Researcher: A tryptophan sits on a helix of the target, a kinase from Actinotalea fermentans, near several other hydrophobic side chains and two arginines.

The target sequence is MRPTLVLMVGLPGTGKTTVARQVEAEGALRLTKDEWVKALYGQANPPEATDVIEGRLIAIALRALELGVDVVVDFGLWSKEERTALREAGAAVGARVVIRYLELDLAEQRRRLDRRQADEPHTTWHMSDAELAGWAARFTPPTPGEIDGTEPLDDPPAGFATWAQWREARWPAAVA

The starting minibinder is SNMEEVKEFLRKVEEEMGEELSEIYREYEEKVRPDPGAAERAYEEFRREFEEKLDERFGKLEERLFRILAELSR

Here is the predicted structure of the unmutated complex.
């Protein structure tokens, strides 16, 4: 049976990790980037380090899929390019790729973030309305064709011959 | 289940790596606190050491994880 790669897509506060844990409970390997980044970089958080962690987790995901293990990737995947790159990578290793898109209106997203900050004030921080709006502006929602798997894979952006080249630039394996 | 073994393995590795990397960060802070003028050189040394340790530990994690996953797929 083909392994499944589940891609969680959504802004912070939409419940992605809750759904990712449900997929994990069904037998998938769960790769939640925020947990790894917090554990490994908690006090030292250079911007390029997050990209390296994501890249290392993607490598683990693809190897697990090659071995027939279902995987859920819980990053955010705000751009169509990121999602297309992972759809291509999953297909290349023989996986079925499924997008789980979680969308909330901004008012509900604000309520959930405020509740989390009130409940866990030492491990969370307040997000301003301007920060939430800025995140929404950078987010490209997945198309219905991306979600149901009917949209063909686009070519990589100009300057890249393959999606693998694009992934290596976006998610470097190491800085050194 | 078999996936529970994988989850526990990854949890322990994440914790151990975090402890080691935090120590490297503390060493950097100890160098910079008394001499802020050395900050750029101390940061480059920290970054190199941190990234080398990260790469080493992910390599070992992948080798172990592969073995576990291969056994599960038999």

Modeller: That is target W36, which both binder helices touch. Every structure and binding effect here is a computed estimate, untested by experiment.

Researcher: What does Y25R+L69I do to the binder?

Modeller: The modelled interface deteriorates sharply. Y25 originally rests on target Q43 and A44, and L69 on target A64 and V69. The variant has no reliable placement, so the cause is unclear.

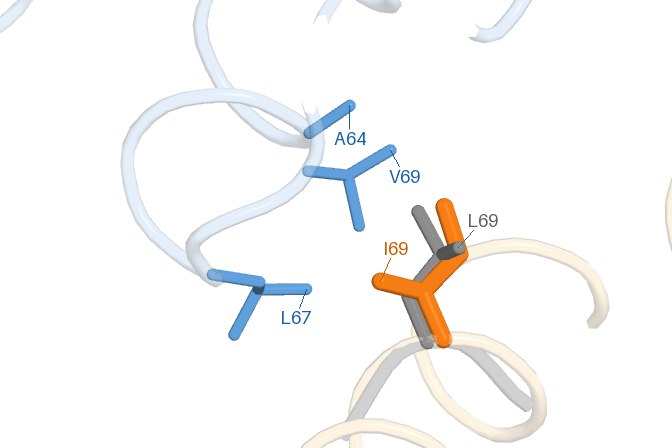
L69I near target A64, L67 and V69, with the old side chain gray, the new one orange and target residues blue. Throughout, dashed lines are the polar contacts of just the one model drawn; only those that persist from model to model count as bonds in the text.

Researcher: And L54F+F58M+A70G?

Modeller: It also deteriorates badly, leaving no credible pose. L54 normally meets target I53, A70 grazes L67, and F58 spans target W36, L40, I53, R56 and I60. Losing that central ring may hurt, though glycine can also destabilize helices.

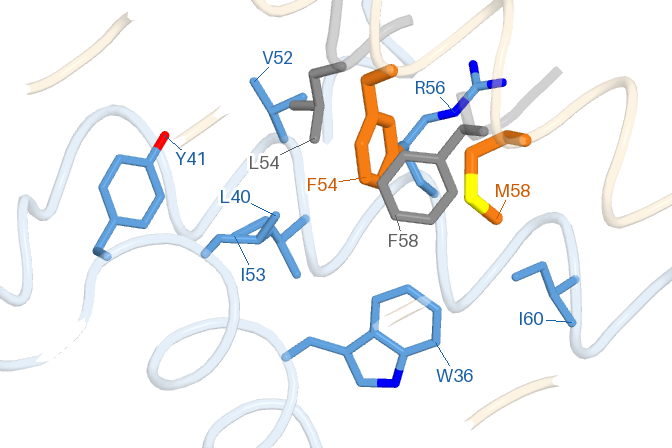
F58M and L54F beside target W36, L40, I53 and R56.

Researcher: What about L21E+E62L?

Modeller: Again the deterioration is large, and the position uncertain. The variant puts a charge where L21 touches target L40, and removes E62's salt bridge to target R56. Either could be costly.

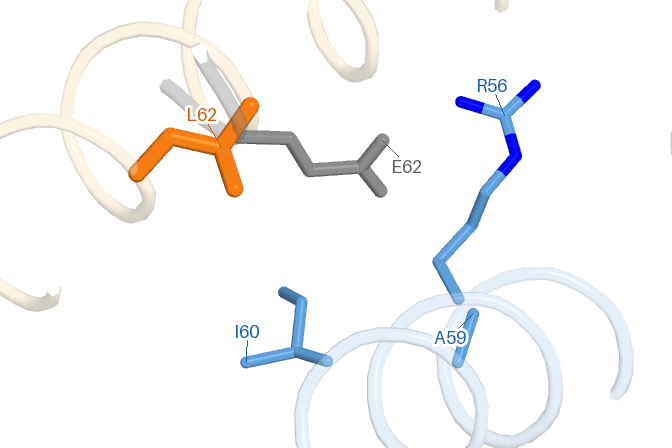
E62L beside target R56, A59 and I60.

Researcher: How does L10Y+G18W+G59D fare?

Modeller: The modelled interface deteriorates. Position 10 shifts from target W36 to L31. Where the glycines hardly touch, W18 meets target A39 and D59 pairs with target R56. Binder M17 gains W36, but it and F58 lose target L40, suggesting that the added bulk disturbs the packing.

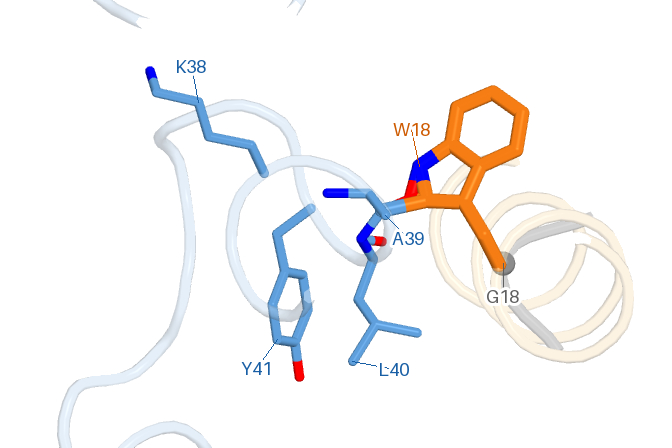
G18W beside target A39 and L40.

Researcher: What happens with L10T+L21W+F66D?

Modeller: A severe deterioration, with no dependable pose. The parent sequence sets L10 against target W36, L21 against L40, and F66 against R63 and L67. Threonine and aspartate offer less nonpolar surface, and tryptophan may crowd its neighbours.

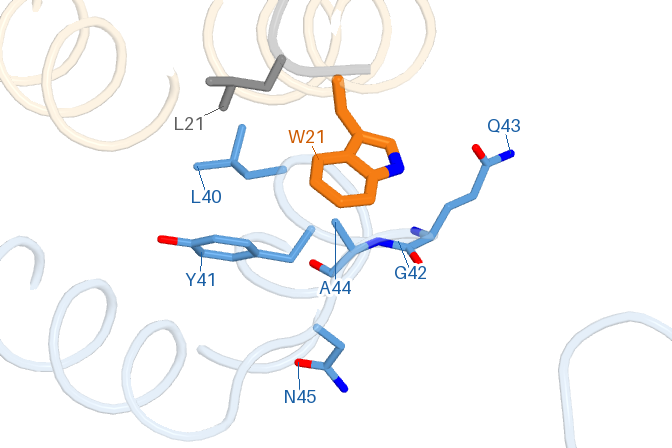
L21W laid onto the parent's pose near target L40 and Y41.

Researcher: And M3V+K7Y?

Modeller: The interface deteriorates greatly, and no placement is convincing. Valine may be too short to follow M3 to target G27 and L29, while tyrosine replaces a flexible lysine against target E24 with a rigid ring.

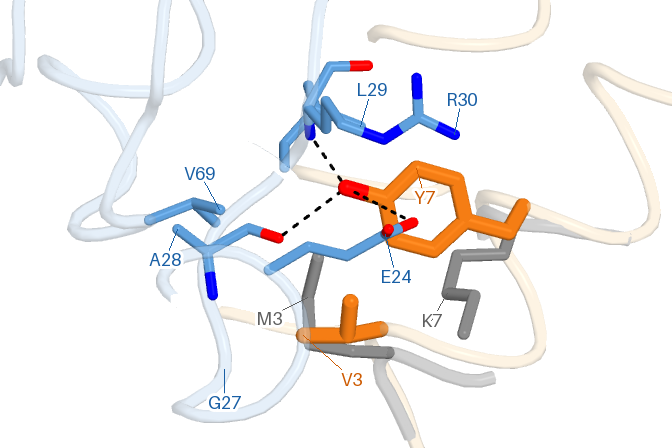
M3V and K7Y near target E24, G27 and L29.

Researcher: What does G18E+L61I give?

Modeller: Another steep deterioration, without a trustworthy pose. G18 only brushes target A39 and L40, perhaps leaving little room for glutamate. L61 lies against target W36, where isoleucine's earlier branching might fit poorly.

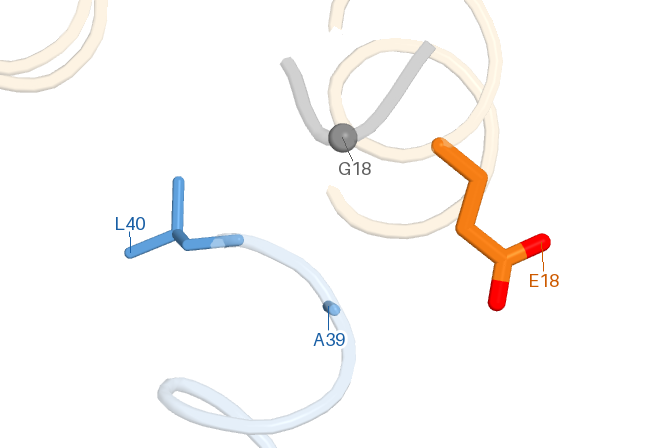
G18E beside target A39 and L40.

Researcher: How about L10V+F66Y?

Modeller: The modelled interface deteriorates heavily, and the binder's position is unresolved. Valine shortens the side chain facing target W36, and tyrosine adds a hydroxyl near target R63 and L67. Their effects cannot be separated here.

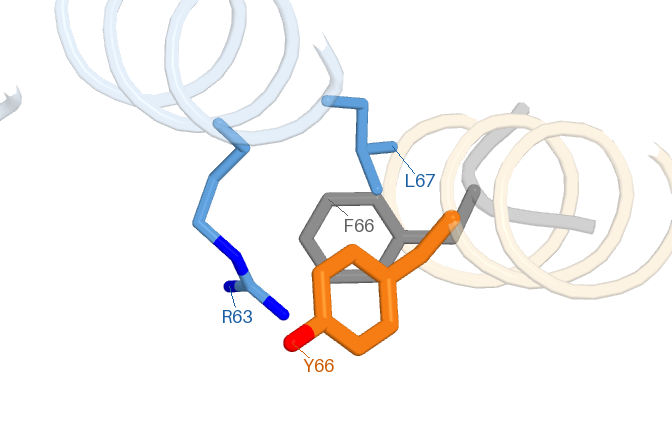
F66Y laid onto the parent's pose by target R63 and L67.

Researcher: And K7R+Y25A+L61E?

Modeller: It deteriorates drastically, again without a reliable pose. Arginine keeps the charge near target E24, but alanine removes the ring against target Q43 and A44. Glutamate brings a charge to target W36, plausibly a poor substitute for leucine.

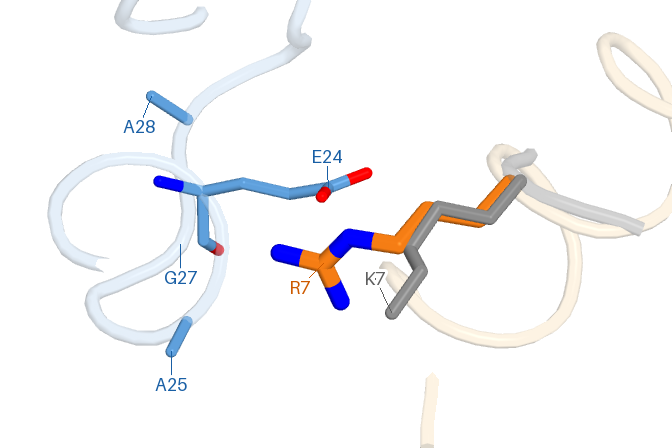
K7R laid onto the parent's pose near target E24.

Researcher: What comes of E14M+L21Q+G59D?

Modeller: The modelled interface improves, and this becomes the parent sequence. M14 keeps glutamate's contacts with target W36 and A39 and adds E35. Q21 withdraws to the edge of target L40, while binder L54 moves from target I53 onto L40. D59 adds a salt bridge to target R56. Methionine probably suits the tryptophan's nonpolar surface, but no mutation is isolated, and G59D also appears in a variant that deteriorates.

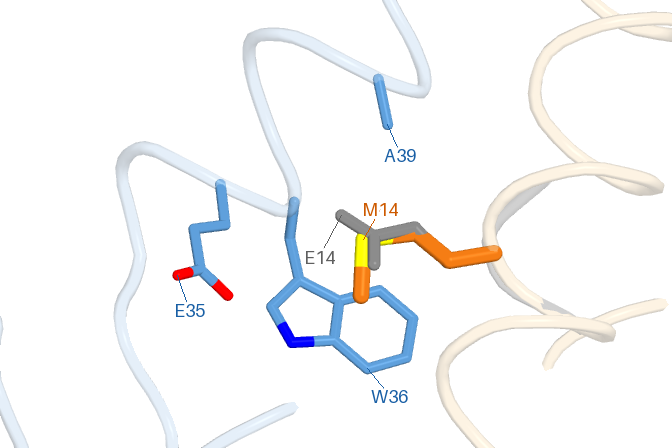
E14M against target E35, W36 and A39.

Researcher: From there, what does K7I+S73M do?

Modeller: It improves the interface, and both mutations join the parent sequence. I7 still touches target E24. M73 trades serine's hydrogen bond to the target L67 backbone for packing against G68 and V69. Binder L10 gains target L29 and M17 gains W36, so the helices may sit more snugly.

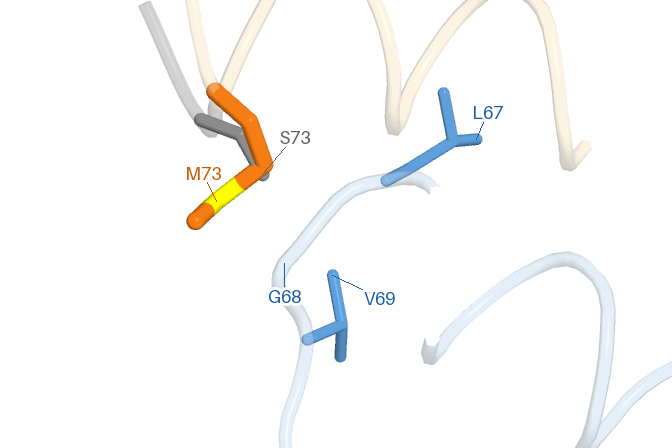
S73M beside target L67, G68 and V69.

Researcher: And Y25R+F66Y+E71K?

Modeller: The modelled interface is essentially unchanged, so the parent stays. R25 leaves target A44 and skims L40, Y41 and G42. Y66 keeps target R63 and exchanges I60 for L67. Position 71 makes no lasting contact either way. F66Y is tolerated here, which points to L10V, or the older parent, in the earlier deterioration.

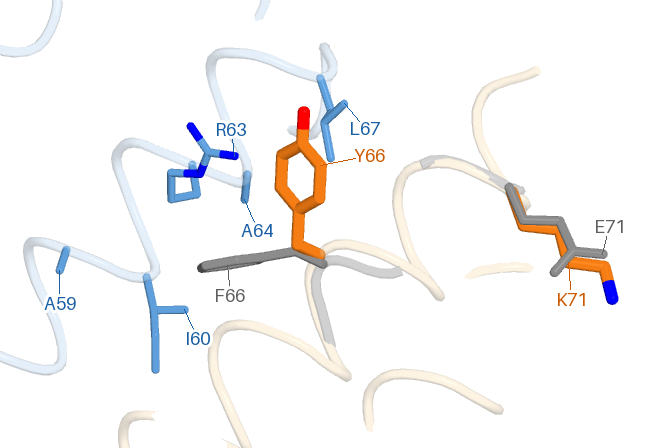
F66Y and E71K, with target I60, R63 and L67.

Researcher: What about I7F+D59Y?

Modeller: The interface deteriorates. F7 keeps target E24 and adds A28, but Y59 gives up the salt bridge and scarcely reaches target R56. Binder M3, L10 and M17 lose target V69, L29 and W36 respectively. The ring at 7 may displace the first helix, or the missing charge may matter.

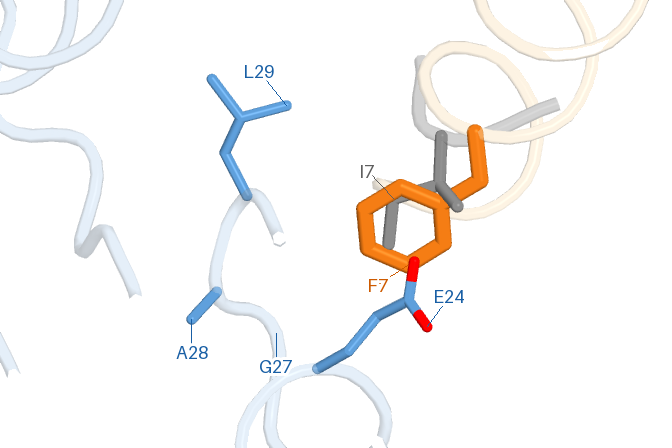
I7F near target E24, A28 and L29.

Researcher: How does D55E+F58L compare?

Modeller: Here too it deteriorates. The longer E55 loses its salt bridge to target R56. L58 keeps target W36 and L40 and makes a backbone hydrogen bond with R56, but no longer covers I53 or I60. A new bridge from binder E62 to target R63 apparently does not compensate.

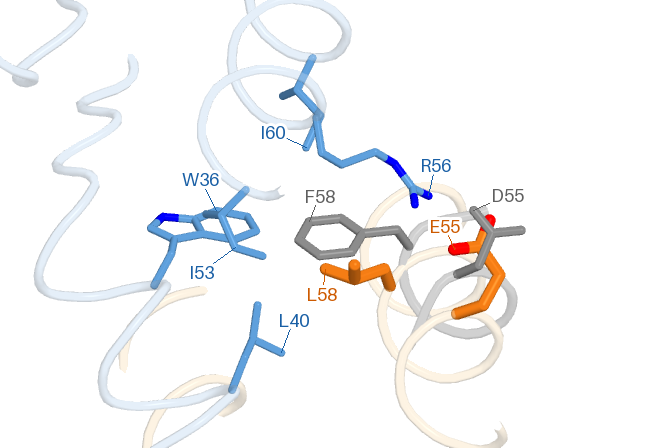
F58L and D55E among target W36, L40, I53, R56 and I60.

Researcher: And E8R+F50R+E51D?

Modeller: The modelled interface holds roughly level, and the parent is kept. Position 8 stays clear of the target, R50 leans on target Y41 as phenylalanine does, and D51 retains target V175. Arginine's long stem may stand in for the ring.

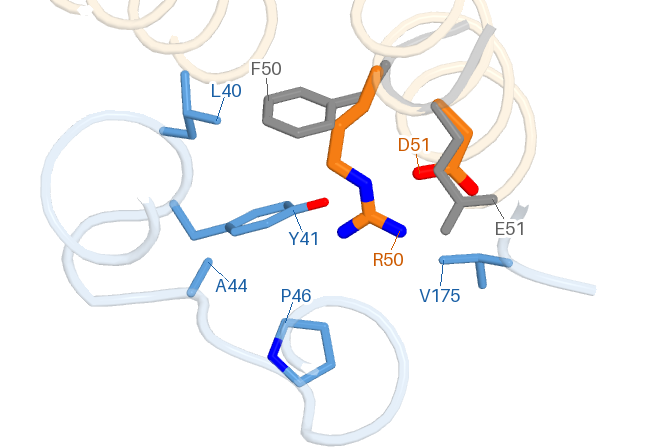
F50R and E51D near target Y41 and V175.

Researcher: What does Y25R+E51D+L69I give?

Modeller: No appreciable change, so none is carried forward. R25 again leaves target A44, D51 just grazes target Y41 and V175, and I69 keeps target V69 while swapping A64 for L67. Y25R+L69I is very damaging in the starting design, so its effect seems to depend on the surrounding sequence.

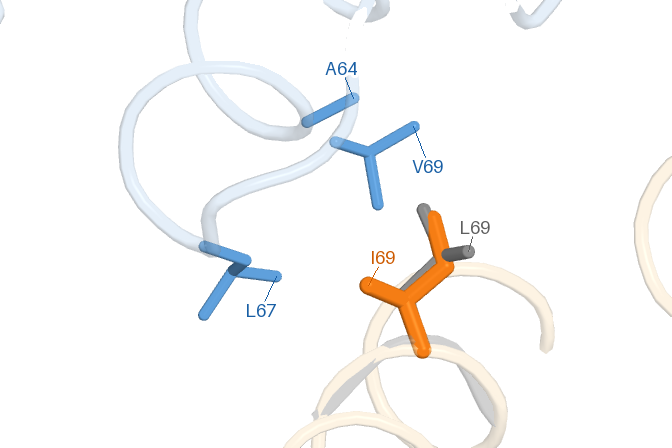
L69I beside target A64, L67 and V69.

Researcher: And D59N+F66L+M73R?

Modeller: The modelled interface deteriorates. N59 reduces the salt bridge with target R56 to a hydrogen bond. L66 keeps target R63 but trades I60 for L67. R73 still touches target V69 and hydrogen-bonds to the G68 backbone. Lost charge pairing and reduced nonpolar cover are both plausible causes.

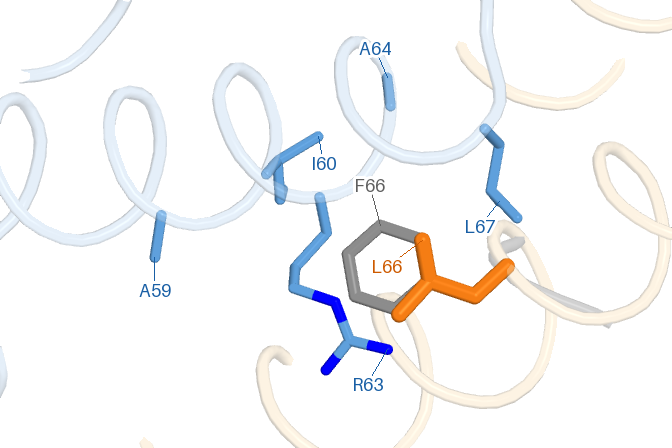
F66L near target I60, R63 and L67.

Researcher: Which design is best overall?

Modeller: The one carrying K7I+E14M+L21Q+G59D+S73M, whose confidently modelled interface improves greatly on the start.

Its sequence is SNMEEVIEFLRKVMEEMGEEQSEIYREYEEKVRPDPGAAERAYEEFRREFEEKLDERFDKLEERLFRILAELMR

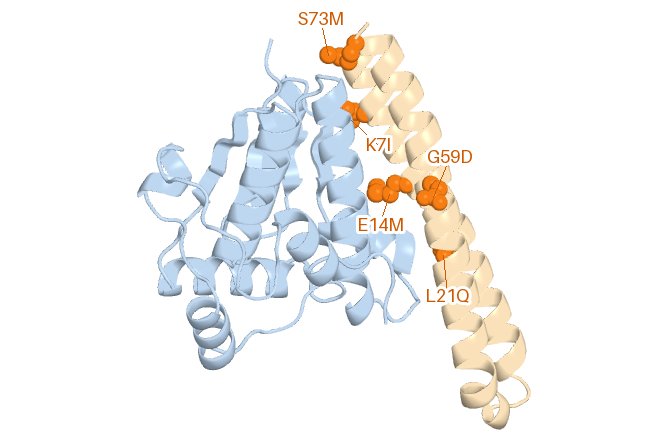
The final complex, with the target pale blue, the binder pale orange and side chains that differ from the start as orange spheres.

Researcher: What does this target want from a binder?

Modeller: The predictions favor nonpolar cover around target W36, supplied by binder L10, M14, M17, F58 and L61, with F58's ring also spanning target L40, I53 and I60. They favor acidic side chains around target R56, namely binder D55, D59 and E62. Binder I7, M3, L69 and M73 add aliphatic packing near target E24 and V69, and an aromatic at 66 suits target R63. Binder positions 8, 25, 50, 51 and 71 look tolerant in the improved design.

These mutations all come in groups, so the cautions are tentative: avoid replacing L10, F58 or L61, placing rings at 7, enlarging G18, or removing the acids that pair with target R56.